Q: The target is a helix-turn-helix domain-containing protein from Alicyclobacillaceae, with this sequence: MTDELLDFKQAAEFLRVSDKVLMKLLQEENVPARKIGNQWRFSKQALINWIAEGNSRDYTKKMRDDT

The starting minibinder is: SDLNTLRGRMQDIIGMAEQTFNASEEEQEKEFEEVFGGASIKMLELFRDAAHSEAMPLVIKQKFGKKGVRFLKLLAPFLDRLLAKKKAEAAAAQ

Folding the sequences together gives this model.
């Protein structure tokens, strides 16, 4: 099965984050990625799964009541 | 204070979709107003960006199918309108 690989700029666009935010996620190892040589590569499906793994806890509560 | 992350905002949208993706558009928009109506401009900008990402429809479709995508297509423009309304209200109050 062929998985689509994104480079750094493509991943930032896919996730709609700034380069700074994505670099921070990479430094903290909080985003699935692989470094090939001197370049980052991201599996599109791994990014989708990474987002989808989140807590599906009841989030129907109003957002204005931060703790 | 908490750091708002991309993943967290997308996961919040996923949770809303799970609760309401089968509901009518009218019911979904009522829920959107209840959830987001009191949110800060900064919080709304984060959700707007999450809702408009290329990743979001793919994640939502994977979990909830076509009705999830329909939910997202309703949510994204709602956030655009609400954010514009709140920015206009803030400008008028200054």
């Amino acid at each position: 099965m062929t998985d689509e690989l994104l480079d750094f700029k493509q991943a930032a666009e896919f996730l709609r984050v700034s380069d700074k935010v994505l670099m921070k996620l990479l430094q903290e190892e909080n985003v699935p990625a692989r470094k090939i040589g001197n370049q980052w590569r991201f599996s599109k499906q791994a990014l989708i799964n990474w987002i989808a793994e989140g807590n599906s806890r009841d989030y129907t509560k109003k957002m204005r009541d931060d703790t | 204070s908490d750091l708002n992350t991309l993943r967290g905002r997308m996961q919040d949208i996923i949770g809303m979709a799970e609760q309401t993706f089968n509901a009518s558009e009218e019911e979904q928009e009522k829920e959107f107003e209840e959830v987001f109506g009191g949110a800060s401009i900064k919080m709304l900008e984060l959700f707007r960006d999450a809702a408009h990402s290329e990743a979001m429809p793919l994640v939502i479709k994977q979990k909830f199918g076509k009705k999830g995508v329909r939910f997202l297509k309703l949510l994204a423009p709602f956030l655009d309108r609400l954010l514009a309304k709140k920015k206009a209200e803030a400008a008028a109050a200054q």

A: All structures and binding effects here are computed predictions, untested by experiment.

Q: As a first step, is R7A a gain or a loss for binding?

A: A predicted loss, so the starting design remains the parent sequence, which changes only when a swap improves on it. Binder Arg7, in helix 1, lies against target Trp50, hydrogen-bonds to its backbone and forms a salt bridge with target Glu53. Alanine has neither the reach nor the charge for this, and the variant has no reliable modeled placement.

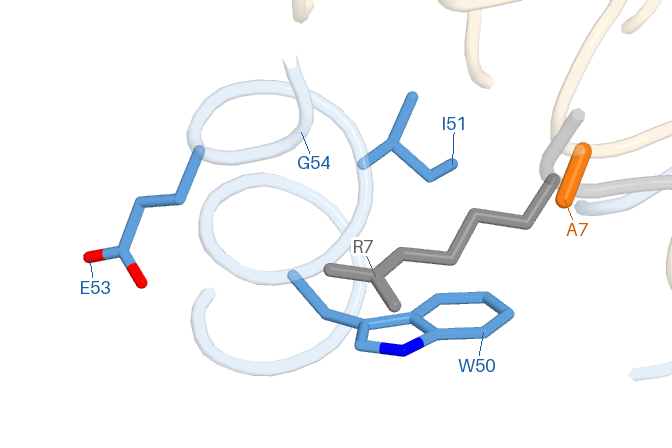
R7A, with the old side chain gray, the new one orange and target Trp50, Ile51, Glu53 and Gly54 blue. Dashes in these pictures mark polar contacts in a single prediction; only those that persist from model to model count as bonds in the text.

Q: Suppose we introduce S53A. What happens to binding?

A: Predicted binding stays put, and the swap is dropped. Ser53, in a binder loop, rests on target Arg16, whereas alanine only grazes target Phe14, Leu15 and Arg16. The hydroxyl appears dispensable.

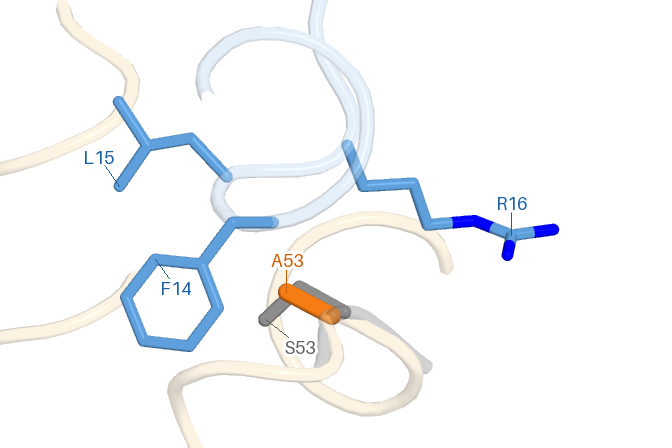
S53A beside target Phe14, Leu15 and Arg16.

Q: Should L3P be considered a downgrade from the parent sequence?

A: No, it is modeled as a lateral move, so Leu3 stays. This binder loop residue goes from brushing target Lys24 to leaning on target Glu28. Binder Arg7 loses its salt bridge at no evident net cost, suggesting that its other contacts matter more.

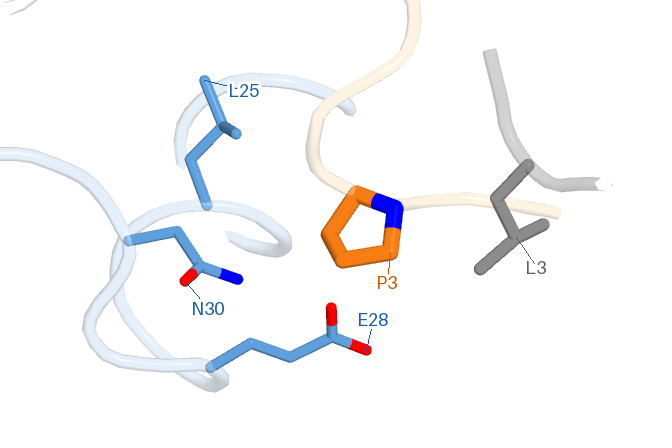
L3P near target Leu25, Glu28 and Asn30, with the old binder laid onto the new pose.

Q: Were the binder to carry A55L, how would it fare?

A: Likely worse than the parent sequence, by prediction. Binder Ala55, in helix 4, sits against target Phe14, and their backbones share a hydrogen bond. With leucine, no convincing complex emerges, perhaps because it extends too far for such a close approach.

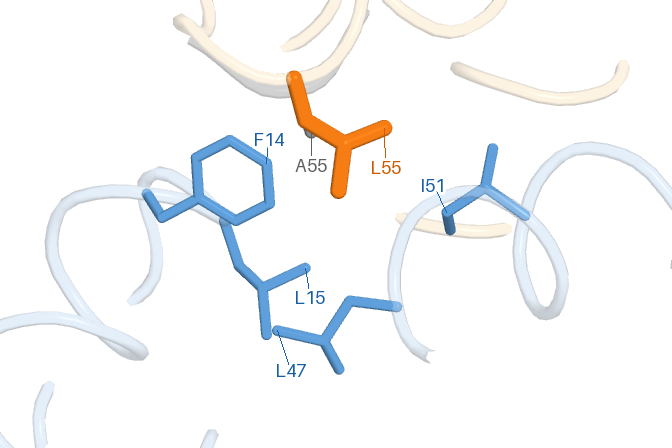
A55L among target Phe14, Leu15, Leu47 and Ile51.

Q: Does R9F improve or worsen binding?

A: Neither; the prediction is neutral, and Arg9 stays. Neither side chain at this helix 1 position touches the target consistently, which may be why trading a charge for an aromatic ring matters little.

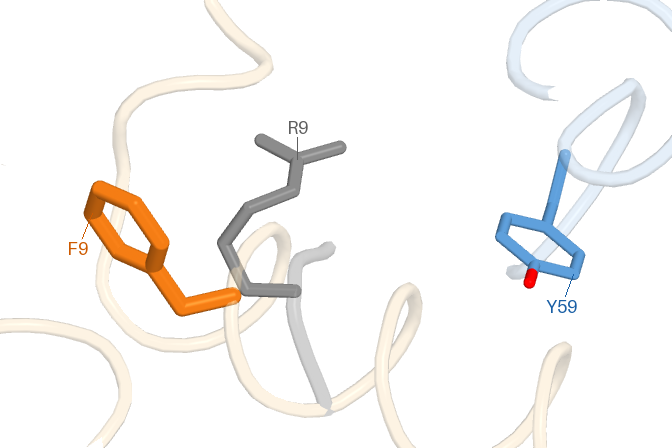
R9F with target Tyr59.

Q: What happens if we go with Q11E?

A: Predicted binding gets weaker. Binder Gln11, in helix 1, hydrogen-bonds to the backbone of target Ile51 and touches target Gly54, while the variant cannot be placed with confidence. Glutamate has a similar shape but cannot donate a hydrogen bond to a backbone carbonyl, a plausible reason for the loss.

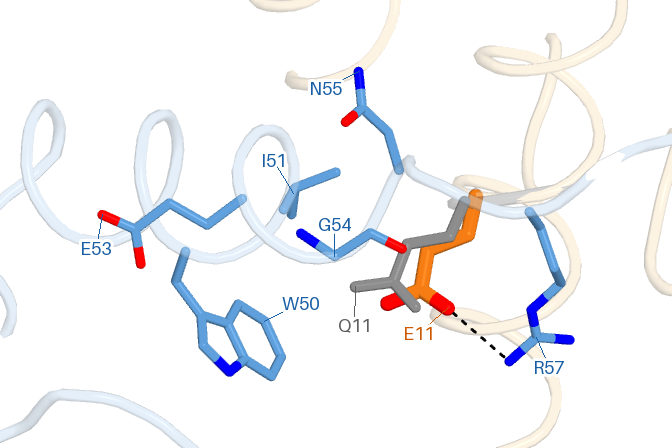
Q11E with target Trp50, Ile51, Glu53, Gly54, Asn55 and Arg57.

Q: Is H52F a gain or a loss?

A: Seemingly a wash in the model, so it is not kept. Binder His52, in helix 3, lies against target Arg16, which phenylalanine only skims. That contact seems to contribute little.

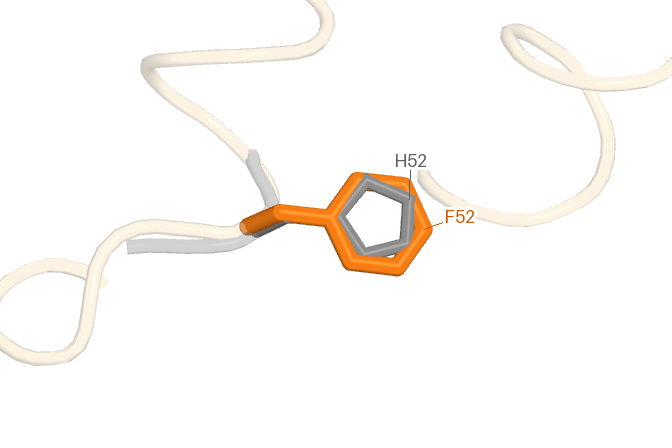
H52F, with the old binder laid onto the new pose and no target residue near enough to draw.

Q: Say the next step is V59S. What happens to binding?

A: Predicted binding decreases sharply. Binder Val59, in helix 4, nestles against target Ile48, Ile51 and Ala52, and with serine there is no dependable bound arrangement. A small polar side chain probably covers this hydrophobic patch poorly, and burying its hydroxyl would be costly.

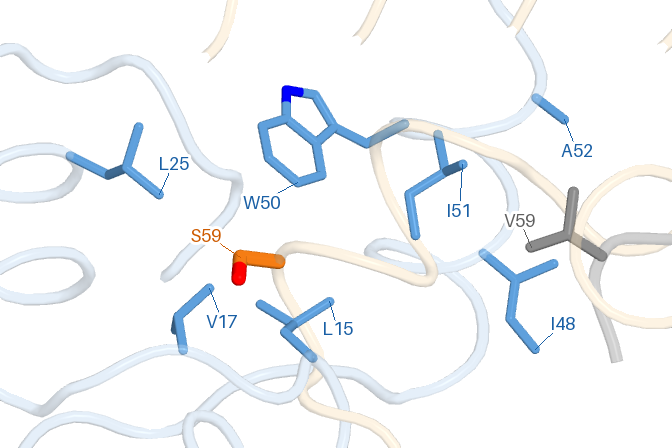
V59S laid onto the earlier design's pose, with target residues including Ile48, Ile51 and Ala52.

Q: Does F47H count as a downgrade?

A: No, essentially a lateral move in the prediction, and Phe47 stays. Both rings at this helix 3 position contact target Met63, so a more polar one appears to be tolerated.

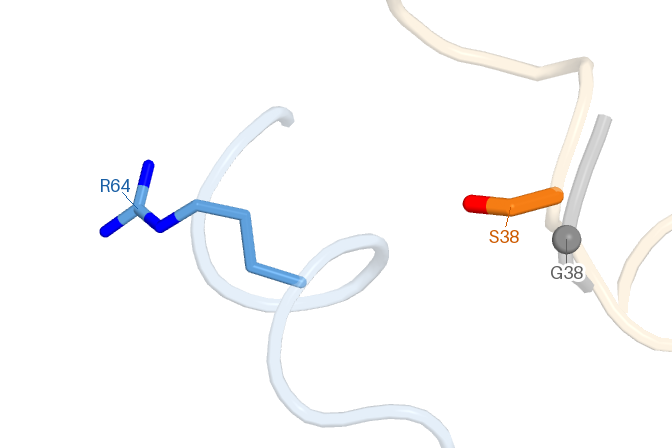
G38S near target Arg64.

Q: To take G38S, the step that comes just before F47H: is it a downgrade?

A: No, it too is predicted to be level, and Gly38 stays. Neither glycine nor serine in this binder loop keeps a lasting contact with the target, so the added hydroxyl presumably has little to gain or disturb. F47H therefore starts from the same parent sequence.

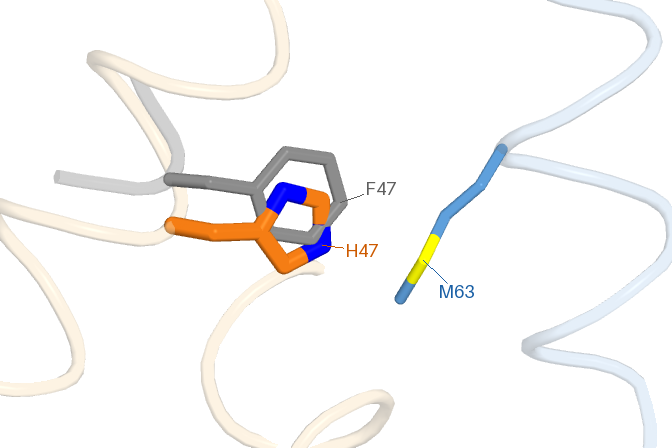
F47H beside target Met63.

Q: Does E54N improve or worsen binding?

A: It is predicted to worsen it. Glu54, in a binder loop, presses against target Phe14 and shares a backbone hydrogen bond with it. Asparagine leaves the binder's placement uncertain. It offers the same backbone groups, so the cause may be its shorter side chain, lost charge or different loop preferences.

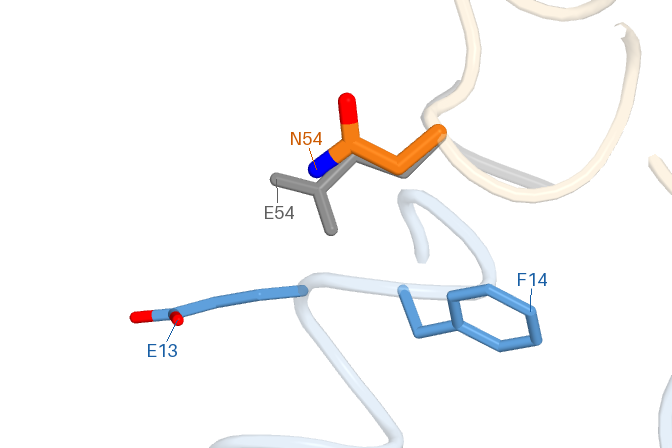
E54N beside target Glu13 and Phe14.

Q: What happens with L6N?

A: Predicted binding is roughly unchanged, so Leu6 stays. Both residues at this helix 1 position meet target Val17, a contact that apparently does not demand a hydrophobic partner.

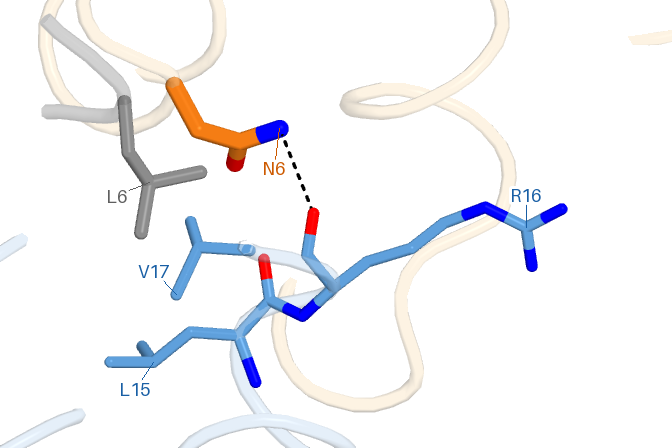
L6N near target Leu15, Arg16 and Val17.

Q: Is A55Y a gain or a loss?

A: A computed loss. The close fit of binder Ala55 against target Phe14 gives way to a complex too uncertain to interpret. Like leucine, tyrosine may be too large to let the backbones meet.

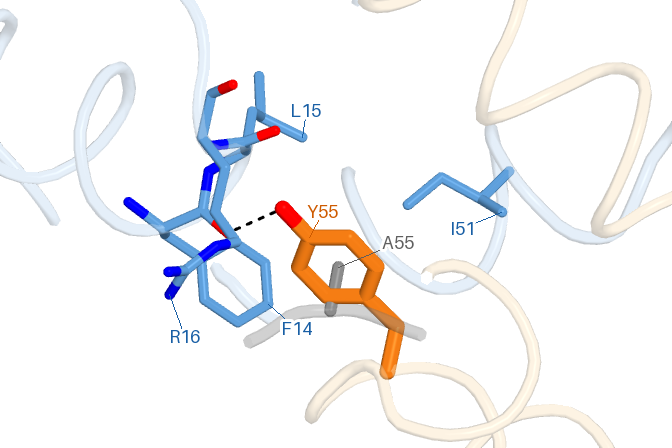
A55Y among target Phe14, Leu15, Arg16 and Ile51.

Q: Suppose we introduce A55V. What happens to binding?

A: Predicted binding increases, and this becomes the parent sequence. Binder Val55 keeps the hydrogen bond and packing with target Phe14 and also reaches target Leu15, Ile48 and Ile51. Its short, branched side chain seems to fill a hydrophobic hollow that alanine underfills and that leucine and tyrosine overrun. Elsewhere, binder Arg7 gains contact with target Ile51, while binder Phe47 leaves target Met63.

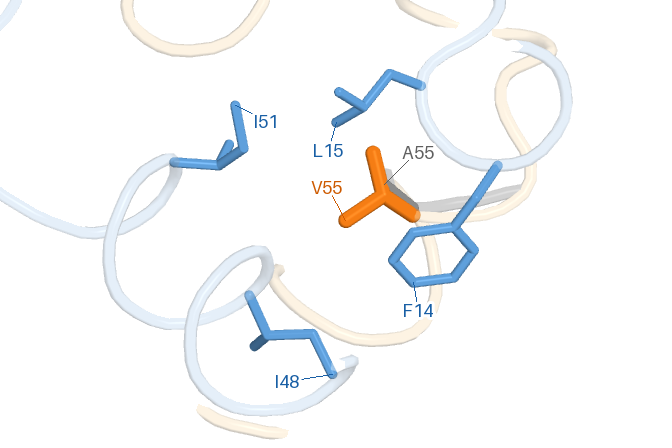
A55V among target Phe14, Leu15, Ile48 and Ile51.

Q: Is E54G a downgrade from this new parent sequence?

A: Yes, a predicted downgrade. Binder Gly54 retains the backbone hydrogen bond to target Phe14 but loses the packing against it. Together with E54N, this suggests that glutamate's side chain matters, by covering the ring or steadying the loop.

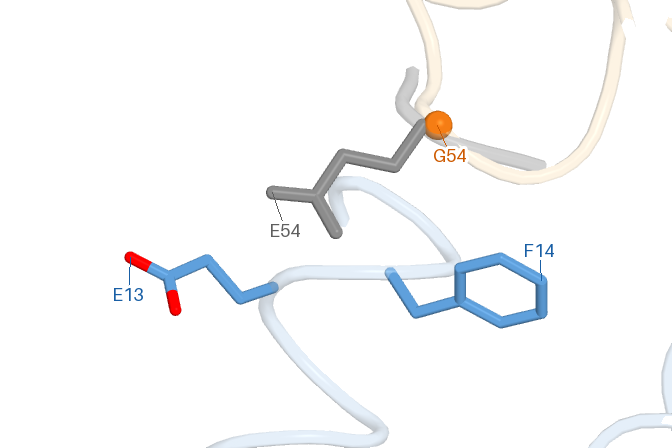
E54G beside target Glu13 and Phe14.

Q: How would a binder carrying Q19D fare?

A: It is expected to be on par with the parent sequence, and is not kept. Binder Gln19, in helix 1, hardly reaches target Thr60 and Arg64. Aspartate forms a salt bridge with target Arg57 and a hydrogen bond to target Tyr59, while binder Gln11 loses a bond to the backbone of target Glu53. That loss, or the cost of stripping water from charges, may cancel the gains.

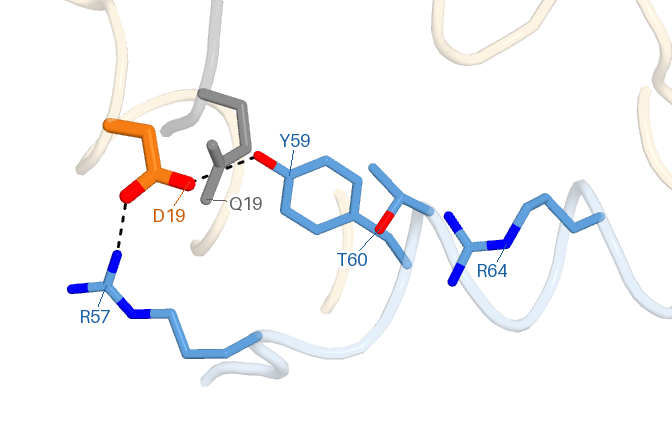
Q19D with target Arg57, Tyr59, Thr60 and Arg64.

Q: Does Q19W improve or worsen binding?

A: It worsens it in the model. Binder Trp19 trades glutamine's faint contacts for packing against target Tyr59, and binder Phe36 and Phe47 pick up target Met63. These added contacts do not explain the decline.

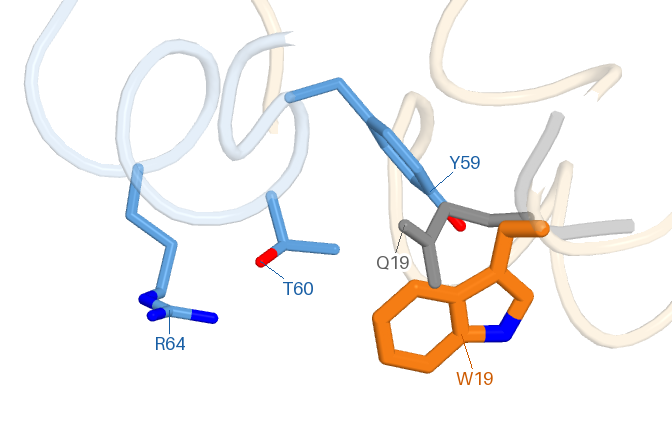
Q19W with target Tyr59, Thr60 and Arg64.

Q: What happens if we go with I14F?

A: Little changes in predicted binding, so Ile14 stays. Either side chain at this helix 1 position rests on target Ile51. The binder shifts its pose, apparently accommodating the ring without benefiting from it.

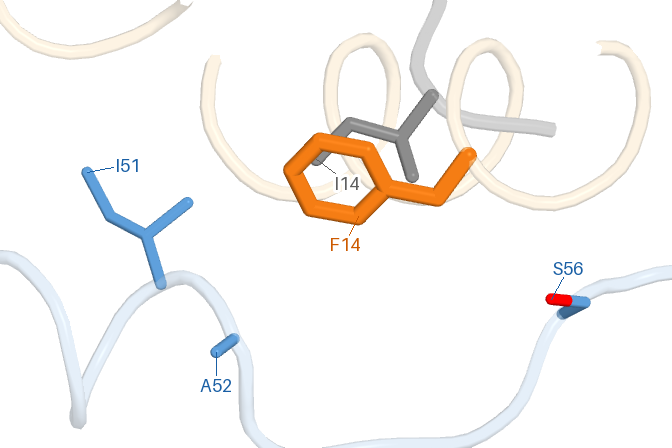
I14F near target Ile51, Ala52 and Ser56.

Q: Is D12H a gain or a loss?

A: A large predicted gain, and it is carried forward. Binder Asp12, in helix 1, only brushes target Tyr59, whereas histidine settles against both Tyr59 and Met63. A mostly neutral ring probably suits these aromatic and sulfur-containing neighbors better than a carboxylate does. The pose also shifts: binder Leu3, Thr5 and Leu6 gain target Met63, Glu29 and Leu15, respectively, while binder Arg7 and Ser53 lose target Ile51 and Arg16. Some of the benefit may come from that rearrangement.

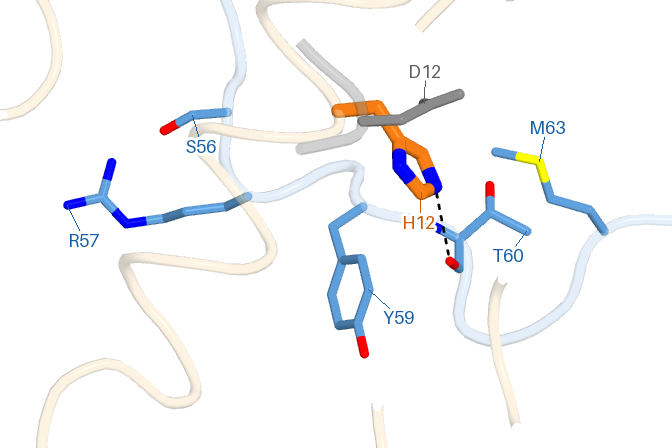
D12H with target Ser56, Arg57, Tyr59, Thr60 and Met63.

Q: Which design is best overall?

A: The one carrying A55V and D12H, predicted to bind far better than the start: SDLNTLRGRMQHIIGMAEQTFNASEEEQEKEFEEVFGGASIKMLELFRDAAHSEVMPLVIKQKFGKKGVRFLKLLAPFLDRLLAKKKAEAAAAQ

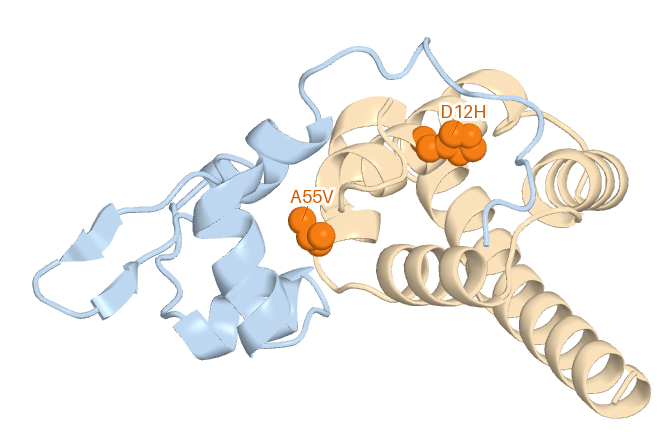
The final complex, with the target pale blue, the binder pale orange and the side chains from A55V and D12H as orange spheres.

Q: What does this target want from a binder?

A: The predictions favor compact hydrophobic side chains on the target patch formed by Phe14, Leu15, Ile48, Ile51 and Ala52. Valine suits binder positions 55 and 59, with Glu54 alongside and the backbones of 54 and 55 bonded to target Phe14. On binder helix 1, they favor Arg7 and Gln11, which can donate hydrogen bonds to the target backbone at Trp50 and Ile51, and histidine at 12 against target Tyr59 and Met63.

In the binder, they disfavor long or bulky residues at 55, serine at 59, asparagine or glycine at 54, alanine at 7, glutamate at 11 and tryptophan at 19. Positions 3, 6, 9, 14, 38, 47, 52 and 53 each tolerate the one swap tried. Extra contacts alone do not ensure better predicted binding, as position 19 shows.